Design review of an antibody Fv against a winged helix-turn-helix protein

The target is a winged helix-turn-helix domain-containing protein from Actinomycetes, possibly a single domain of it: MHLTPTEFDLLLCLAGEPGTVLTRERLLAEVWGWPGASGTRTVDSHVKALRAKIGADRVRTVHGVGYALETGAGR

The starting antibody Fv is: VH: EVQLQQSGPELVKPGASVKISCKASGYTSTRYWINWVKQSHGKSLEWIGNIGMNSGRISYNQKFKGKATLTVDKSSTTAYMELRSLTSEDSAVYYCTRTVYTEKLKEYWGQGTTLTVSS VL: DIVMTQSHKFMSTSVGDRVSITCKASQDVSSYLAWYQQKPGQSPKLLIYSASTRYTGVPDRFTGSGSGTDFTFTISSVQAEDLAVYYCQQTYSLPLTFGGGTKLEIK

Co-folded model of the target and the binder:
């Protein structure tokens, strides 16, 4: 399964701090170069696509805040 | 210390192209973007677009598609903007900027590059 | 594109006075608004982001307020070095857009 360049950058951003909740704003700034913006559907749609490719349990939603890469026990 | 160093002023003829550089130094994070801004004489600021230093991905202001081309060289941490088919309307000061969003927002501006298109 | 309007191109004031500069967005930008200062011959400098958050090292006399479409930048006690053009910028959506600027002249 191929990750798009954006999906790959999103995964790398989350994996830079595994288990840490990264805000939608931070993700927009670091993955899309859009600091302080509100393009929330862009982040959400890419997380949905990423989940479909790497497993739904690998990315945790913190509602109203952002997303984290899960550090599951068998890792 | 983080700096953005832009190439020097340019005086060019209409119809030519120019390539402006923006070299980042003093910091080596891989997750940052370079934004480009135009300031025409006596006018406000216009966002041209941005480019991811690591990914090479680009967003353009629609007004500048076809006029500006953004590229990066990761090995030298240098971003470039090429302006083509120059007219007097392209005469301006061009800035590159970098925004870092870790704990608090930090923002860095290049010194500006003056472009004069003269017949 | 979101149009940012600063209704006053020039404002004249005196050292020690309070001055306020307004900025109106053509649509709701929430609190995604920045204020910049540009002195002659210099690059713009960020003063305020997220409508009211002072950038690192910015003096307390500079404040921002508002949300949605109506924003205000205030200098509580103007200093001689505050002679500059002040720009608002929305960071709500691409393309990022700036106001036309307000030049503060100090008597």
């Amino acid at each position: 399964m191929h990750l798009t360049p954006t999906e790959f950058d999103l995964l790398l951003c989350l994996a830079g701090e595994p288990g840490t909740v990264l805000t939608r704003e931070r993700l927009l700034a670091e993955v899309w170069g859009w600091p302080g913006a509100s393009g929330t559907r862009t982040v959400d749609s890419h997380v949905k696509a990423l989940r479909a490719k790497i497993g739904a349990d690998r990315v945790r939603t913190v509602h109203g805040v952002g997303y984290a890469l899960e550090t599951g026990a068998g890792r | 210390e983080v700096q953005l160093q832009q190439s020097g002023p340019e005086l060019v003829k209409p119809g030519a192209s120019v390539k402006i550089s923006c070299k980042a130094s003093g910091y080596t994070s891989t997750r940052y973007w370079i934004n480009w801004v135009k300031q025409s004489h006596g006018k406000s600021l216009e966002w041209i677009g941005n480019i991811g230093m690591n990914s090479g991905r680009i967003s353009y202001n629609q007004k500048f598609k076809g006029k500006a081309t953004l590229t990066v060289d990761k090995s030298s941490t240098t971003a470039y903007m090429e302006l083509r088919s120059l007219t007097s309307e392209d005469s301006a000061v061009y800035y590159c900027t970098r925004t870092v969003y870790t704990e608090k927002l930090k923002e860095y501006w290049g010194q500006g590059t003056t472009l004069t298109v003269s017949s | 594109d979101i149009v940012m309007t600063q209704s006053h191109k020039f404002m004249s004031t005196s050292v020690g006075d309070r001055v306020s500069i307004t900025c109106k967005a053509s649509q709701d930008v929430s609190s995604y608004l920045a204020w910049y200062q540009q002195k002659p011959g210099q690059s713009p400098k960020l003063l305020i982001y997220s409508a009211s958050t002072r950038y690192t090292g910015v003096p307390d006399r500079f404040t921002g307020s508002g949300s949605g479409t109506d924003f205000t930048f205030t200098i509580s006690s103007v200093q001689a070095e505050d002679l500059a053009v002040y720009y608002c910028q929305q960071t709500y959506s691409l393309p990022l857009t700036f106001g036309g600027g307000t030049k503060l002249e100090i008597k």

The site comprises a loop from Gly33 to Thr40 and nearby helical residues, including Pro5, Thr6, Asp9, Glu25, Ala29 to Trp32, and Arg41. Binder residues carry H: for the heavy chain or L: for the light chain, and unprefixed residues belong to the target. Numbering is sequential along each chain, not an antibody scheme. All structures, and all verdicts on whether an edit strengthens, weakens or maintains binding, are computed rather than measured.

1. The first candidate changes H:tyrosine 101 to histidine in CDR-H3 and L:leucine 96 to phenylalanine in CDR-L3. The starting design has no reliable placement on the target, so the old contacts are unknown. Predicted binding is improved, and this becomes the working design. L:Phe96 rests against Trp34 and Pro35, while H:His101 finds no consistent partner. An aromatic ring plausibly suits those two cyclic side chains, but neither edit is tested alone.

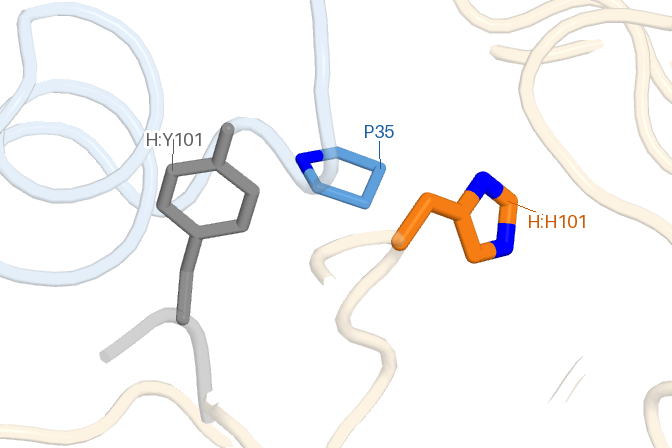
H:tyrosine 101 to histidine near Pro35, with the old binder overlaid on the new pose, the old side chain gray, the new one orange and target residues blue. These views use one predicted model apiece and draw its polar contacts as dashes; only those that persist from model to model count as bonds in the text.

2. L:threonine 91 to glycine removes a CDR-L3 side chain at a position that hydrogen bonds to the Gly36 backbone. The edit improves predicted binding and is kept. The binder shifts, and L:Gly91 forms a backbone-to-backbone hydrogen bond with Gly39. H:Asn35 and H:Asn50 gain hydrogen bonds to the backbones of Gly33 and Trp32 respectively, and H:Arg57 meets Pro5. Glycine probably makes room for the target loop to settle where these heavy-chain anchors can form.

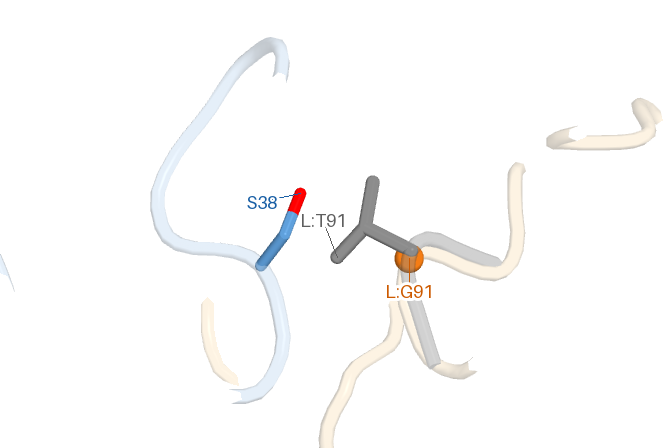
L:threonine 91 to glycine near Ser38, with the old binder overlaid on the new pose.

3. H:histidine 101 to tyrosine and L:phenylalanine 96 to leucine restore two starting residues. In the working design the histidine now lies against Glu25, and the phenylalanine against Trp34 and Pro35. Predicted binding is greatly reduced, so the working design stands. H:Tyr101 touches Glu25 and Arg26, and L:Leu96 keeps both partners. The contacts do not explain so large a loss.

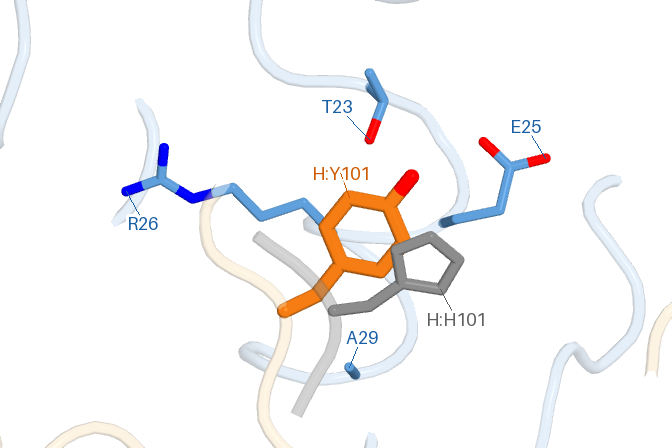
H:histidine 101 to tyrosine, with Thr23, Glu25, Arg26 and Ala29.

4. Two CDR-H3 edits come together, H:threonine 99 to isoleucine and H:glutamate 107 to histidine. Both old residues hydrogen bond to the Gly36 backbone, and the threonine also touches Pro35. The pair reduces predicted binding and is dropped. Neither new residue holds a contact. The binder moves, bringing H:His101 to Trp34 and L:Tyr32 to Glu25 and Trp34, while the anchors at H:Asn35, H:Asn50 and H:Arg57 are lost. Removing the polar partners of Gly36 may let the loop slip.

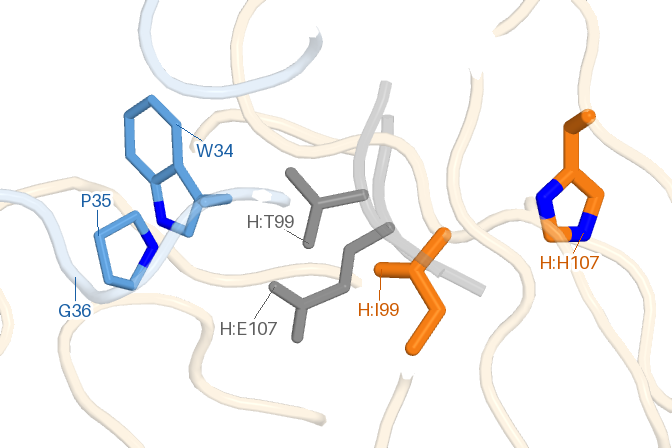
H:threonine 99 to isoleucine and H:glutamate 107 to histidine, with Trp34, Pro35 and Gly36.

5. This candidate combines H:threonine 99 to tyrosine with L:glycine 91 to lysine. The threonine contacts Pro35 and Gly36, and the glycine bonds to Gly39. Predicted binding is reduced, and neither edit is kept. H:Tyr99 lies against Ala29, Trp34 and Pro35, but L:Lys91 only grazes the loop, and the same heavy-chain anchors disappear. Either larger side chain could be displacing the loop.

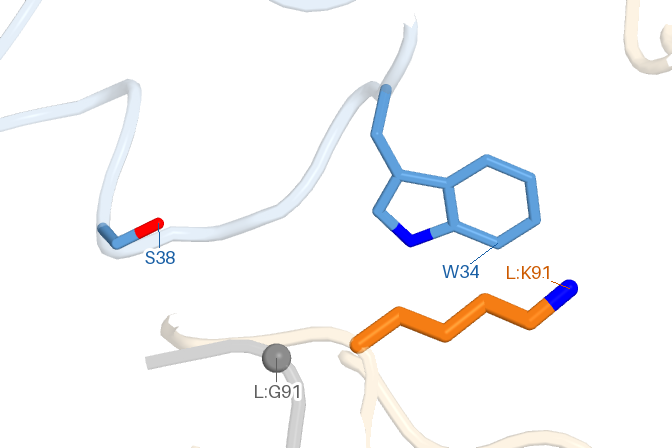
L:glycine 91 to lysine, with Trp34 and Ser38.

6. The edits are L:tyrosine 32 to histidine in CDR-L1 and L:leucine 94 to tyrosine in CDR-L3. The old residues sit against Ser38 and Gly39, and against Trp34, respectively. A large reduction in predicted binding leaves the working design as it is. L:His32 touches Ser38 and hydrogen bonds to Thr42, while L:Tyr94 bonds to the Gly33 backbone. In the shifted pose Trp34 meets H:Asn35, H:Val37 and H:Trp47, but H:Trp33 leaves Val31 and H:Asn50 loses its backbone bonds. The new contacts apparently fail to compensate.

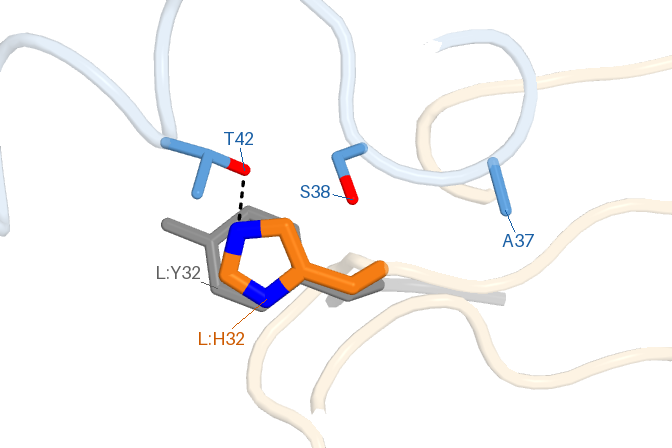
L:tyrosine 32 to histidine near Ala37, Ser38 and Thr42, with the old binder overlaid on the new pose.

7. This candidate changes H:tryptophan 33 to asparagine, H:arginine 57 to tyrosine, H:leucine 105 to alanine and L:glycine 91 to histidine. The CDR-H1 tryptophan bonds to the Glu30 backbone and covers Val31 to Gly33. The CDR-H2 arginine touches Pro5, hydrogen bonds to Thr6 and the Val31 backbone, and forms a salt bridge with Asp9. The leucine touches Gly36, and the glycine bonds to Gly39. Predicted binding is sharply reduced, and the edits are discarded. No dependable pose emerges. Losing a broad ring and a charge pair together is probably costly, though no single edit can be blamed.

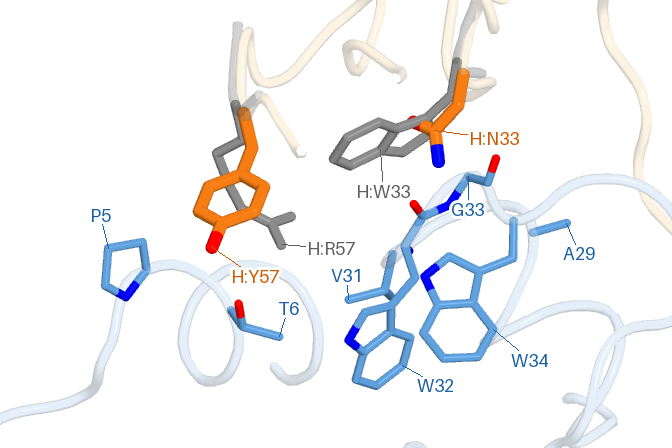
H:arginine 57 to tyrosine and H:tryptophan 33 to asparagine, overlaid on the earlier pose, with Pro5, Thr6, Ala29 and Val31 to Trp34.

8. L:glycine 91 to glutamine and L:tyrosine 92 to isoleucine alter neighbours that contact Gly39 and Arg41 respectively. With predicted binding reduced, the working design stays. L:Gln91 touches Pro35 and bonds through its backbone to Ser38, while L:Ile92 merely brushes Trp34. Giving up the contacts at Gly39 and Arg41 is a likely cause.

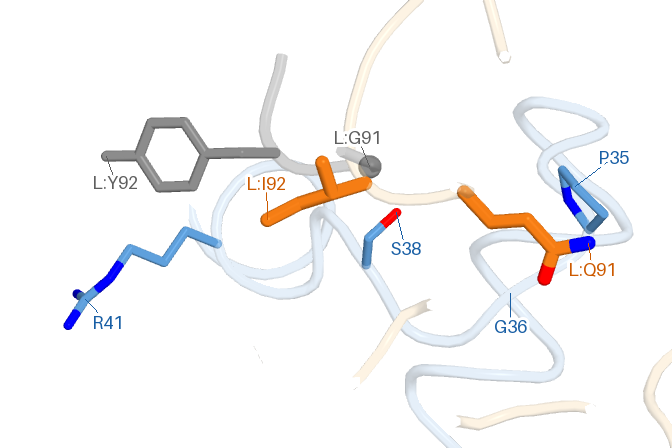
L:glycine 91 to glutamine and L:tyrosine 92 to isoleucine, with Pro35, Gly36, Ser38 and Arg41.

9. H:histidine 101 to arginine is made alone, at the position that lies against Glu25. It greatly reduces predicted binding and is not adopted. Arginine might seem a natural partner for glutamate, but the binder can no longer be placed with confidence, leaving no contacts to explain the result.

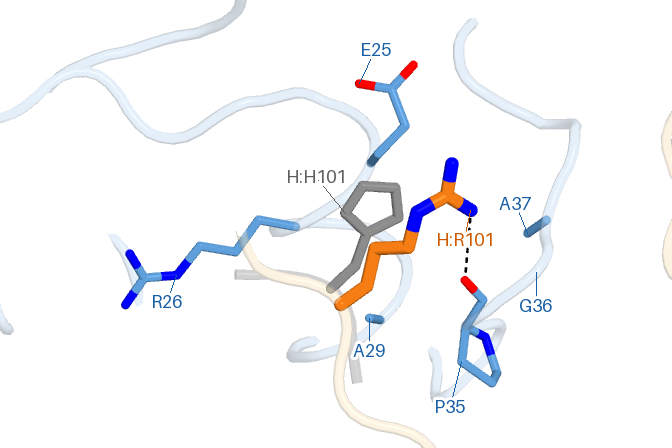
H:histidine 101 to arginine, with Glu25, Arg26, Ala29 and Pro35 to Ala37.

10. L:leucine 33 to tryptophan accompanies L:tyrosine 92 to aspartate. The CDR-L1 leucine has no stable target contact, and the tyrosine rests against Arg41. Predicted binding is improved, and both edits enter the working design. L:Asp92 forms a salt bridge with Arg41, whereas L:Trp33 only skims Ala37. The charge pair is the more obvious explanation, but an effect of the tryptophan cannot be excluded.

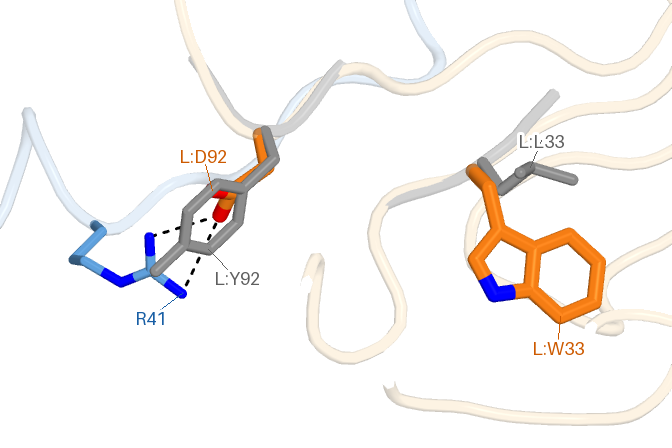
L:tyrosine 92 to aspartate and L:leucine 33 to tryptophan, with Arg41.

11. This candidate changes H:threonine 99 to valine, H:histidine 101 to arginine, L:tyrosine 32 to tryptophan and L:leucine 94 to proline. The threonine touches Pro35, the histidine Glu25, the tyrosine Ser38 and Gly39, and the leucine Trp34. Together the edits improve predicted binding, and all are carried forward. Each position keeps those partners, and H:Arg101 also reaches Ala29 and hydrogen bonds to the Gly36 backbone. Since the same arginine fares badly in candidate 9, its effect seems to depend on the other edits made here or in candidate 10.

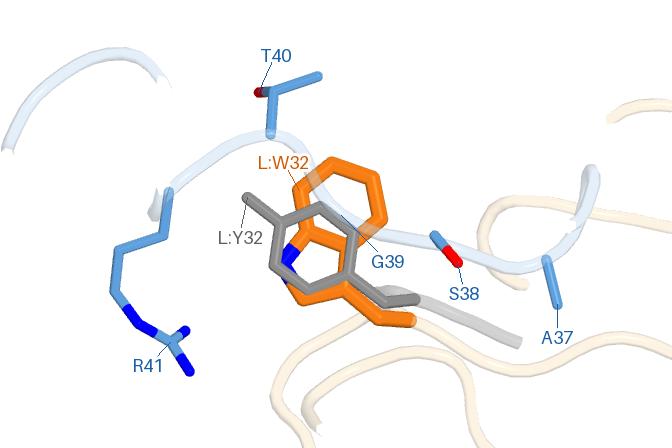
L:tyrosine 32 to tryptophan, with Ala37 to Arg41.

12. H:asparagine 50 to histidine in CDR-H2 is paired with L:glycine 91 to aspartate. The asparagine bonds to the backbones of Trp32 and Gly33, and the glycine to that of Gly39. Predicted binding is much reduced, and the pair is set aside. H:His50 holds only Gly33, L:Asp91 scarcely meets the loop, and H:Arg57 loses Pro5 and Thr6. H:Arg31 gains a salt bridge with Glu30 but also approaches the like charge of Arg26. The lost hydrogen bonds probably outweigh that gain.

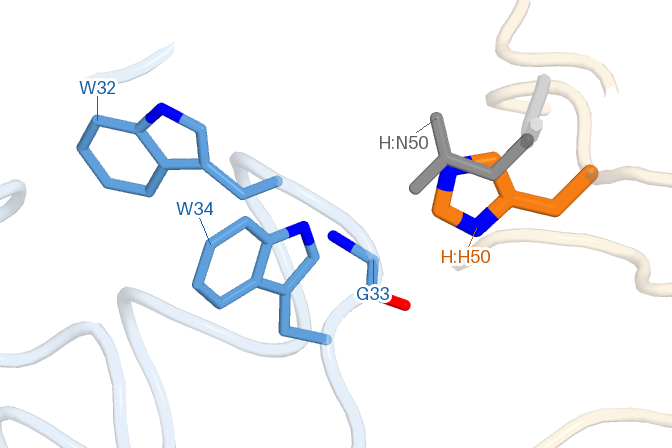
H:asparagine 50 to histidine, with Trp32, Gly33 and Trp34.

13. The edits are H:arginine 31 to methionine and L:glycine 91 to tyrosine. The CDR-H1 arginine lies against Leu12, Cys13 and Glu30, and the glycine bonds to Gly39. The result is a steep reduction in predicted binding, so neither is retained. H:Met31 touches Asp9 and Cys13, while L:Tyr91 meets Pro35 and moves its backbone bond to Gly36. The pose shifts, adding light-chain contacts with Ala37 and Ser38 but losing the heavy-chain anchors. Bulk at L:91 may be reseating the loop.

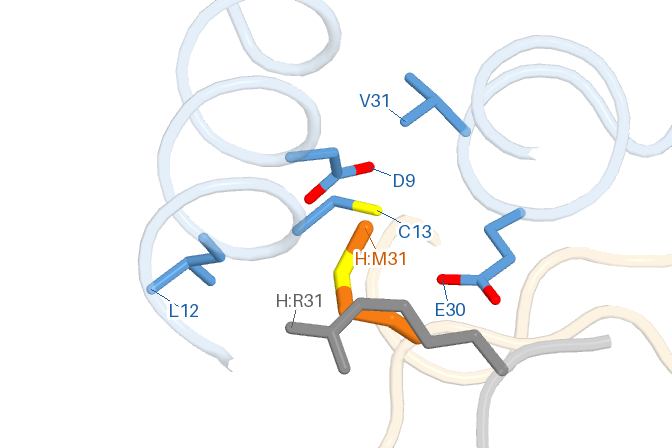
H:arginine 31 to methionine, with Asp9, Leu12, Cys13, Glu30 and Val31.

14. This candidate changes H:serine 55 to tyrosine, H:leucine 105 to histidine, L:glycine 91 to glutamate and L:phenylalanine 96 to tyrosine. The CDR-H2 serine grazes Asp9, the leucine touches Gly36, the glycine bonds to Gly39, and the phenylalanine meets Trp34 and Pro35. Predicted binding is greatly reduced, and the working design holds. The complex has no trustworthy pose. Added bulk and polarity around the loop could be responsible, but the edits cannot be separated.

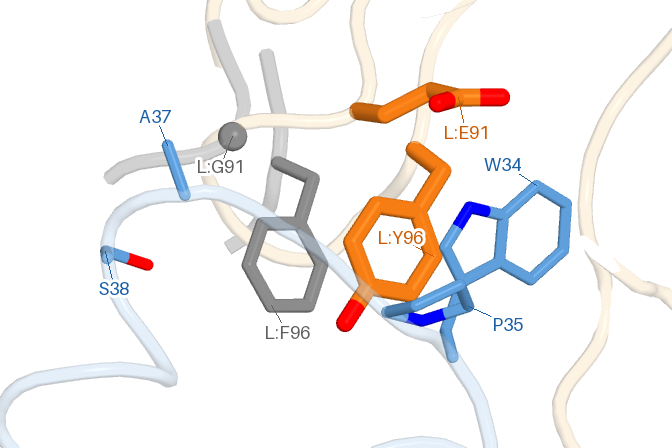
L:glycine 91 to glutamate and L:phenylalanine 96 to tyrosine, with Trp34, Pro35, Ala37 and Ser38.

15. H:glutamate 107 to asparagine and L:glycine 91 to isoleucine replace residues that bond to the backbones of Gly36 and Gly39 respectively. They strongly reduce predicted binding and are not kept. H:Asn107 makes no lasting contact, and L:Ile91 touches Pro35 and bonds backbone to backbone with Gly36. L:Trp32 and L:Asp92 gain loop contacts as the heavy-chain anchors are lost. The resemblance to candidate 13 suggests a shared effect of filling the space at L:91.

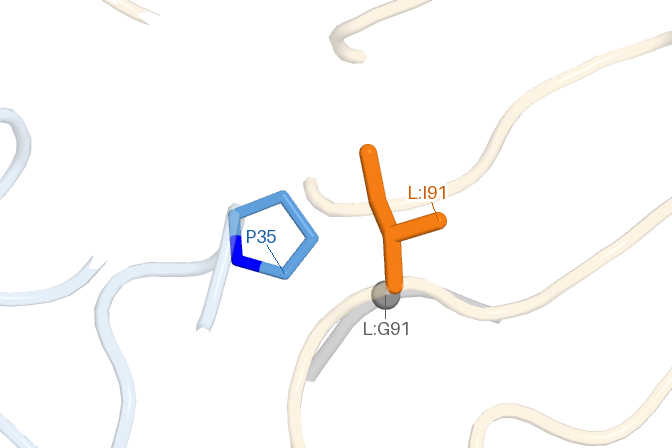
L:glycine 91 to isoleucine near Pro35, with the old binder overlaid on the new pose.

The best design overall is candidate 11: VH: EVQLQQSGPELVKPGASVKISCKASGYTSTRYWINWVKQSHGKSLEWIGNIGMNSGRISYNQKFKGKATLTVDKSSTTAYMELRSLTSEDSAVYYCTRVVRTEKLKEYWGQGTTLTVSS VL: DIVMTQSHKFMSTSVGDRVSITCKASQDVSSWWAWYQQKPGQSPKLLIYSASTRYTGVPDRFTGSGSGTDFTFTISSVQAEDLAVYYCQQGDSPPFTFGGGTKLEIK

It differs from the start by H:Val99, H:Arg101, L:Trp32, L:Trp33, L:Gly91, L:Asp92, L:Pro94 and L:Phe96. Its predicted binding is greatly improved over the start, and its modelled interface is moderately confident.

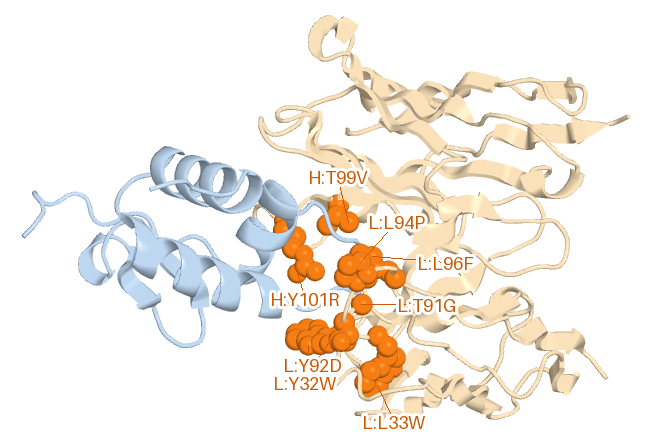
The whole final complex, with the target pale blue, the binder pale orange and side chains that differ from the start as orange spheres.

The predictions favor a binder that holds the target loop by its backbone. H:Asn35 and H:Asn50 supply compact polar side chains for Trp32 and Gly33, while H:Arg101 and H:Glu107 bond to Gly36. Glycine at L:91, whose backbone meets Gly39, is the only improvement isolated by a single edit. Largely nonpolar surfaces surround these bonds: L:Phe96, L:Pro94 and H:Val99 around Trp34 and Pro35, H:Leu105 at Gly36, and a large aromatic at L:32 over Ser38 and Gly39. On the helices, the favored design sets the ring of H:Trp33 against Val31 and Trp32, H:Arg31 against Leu12, Cys13 and Glu30, and complementary charges at H:Arg57 for Asp9 and L:Asp92 for Arg41.

The predictions argue against a side chain at L:91, since every candidate that replaces the glycine fares worse, though always alongside other edits. They also disfavor trading the anchors at H:Asn35, H:Asn50 and H:Arg57 for new contacts elsewhere, and they support arginine at H:101 only in the company of the other retained edits.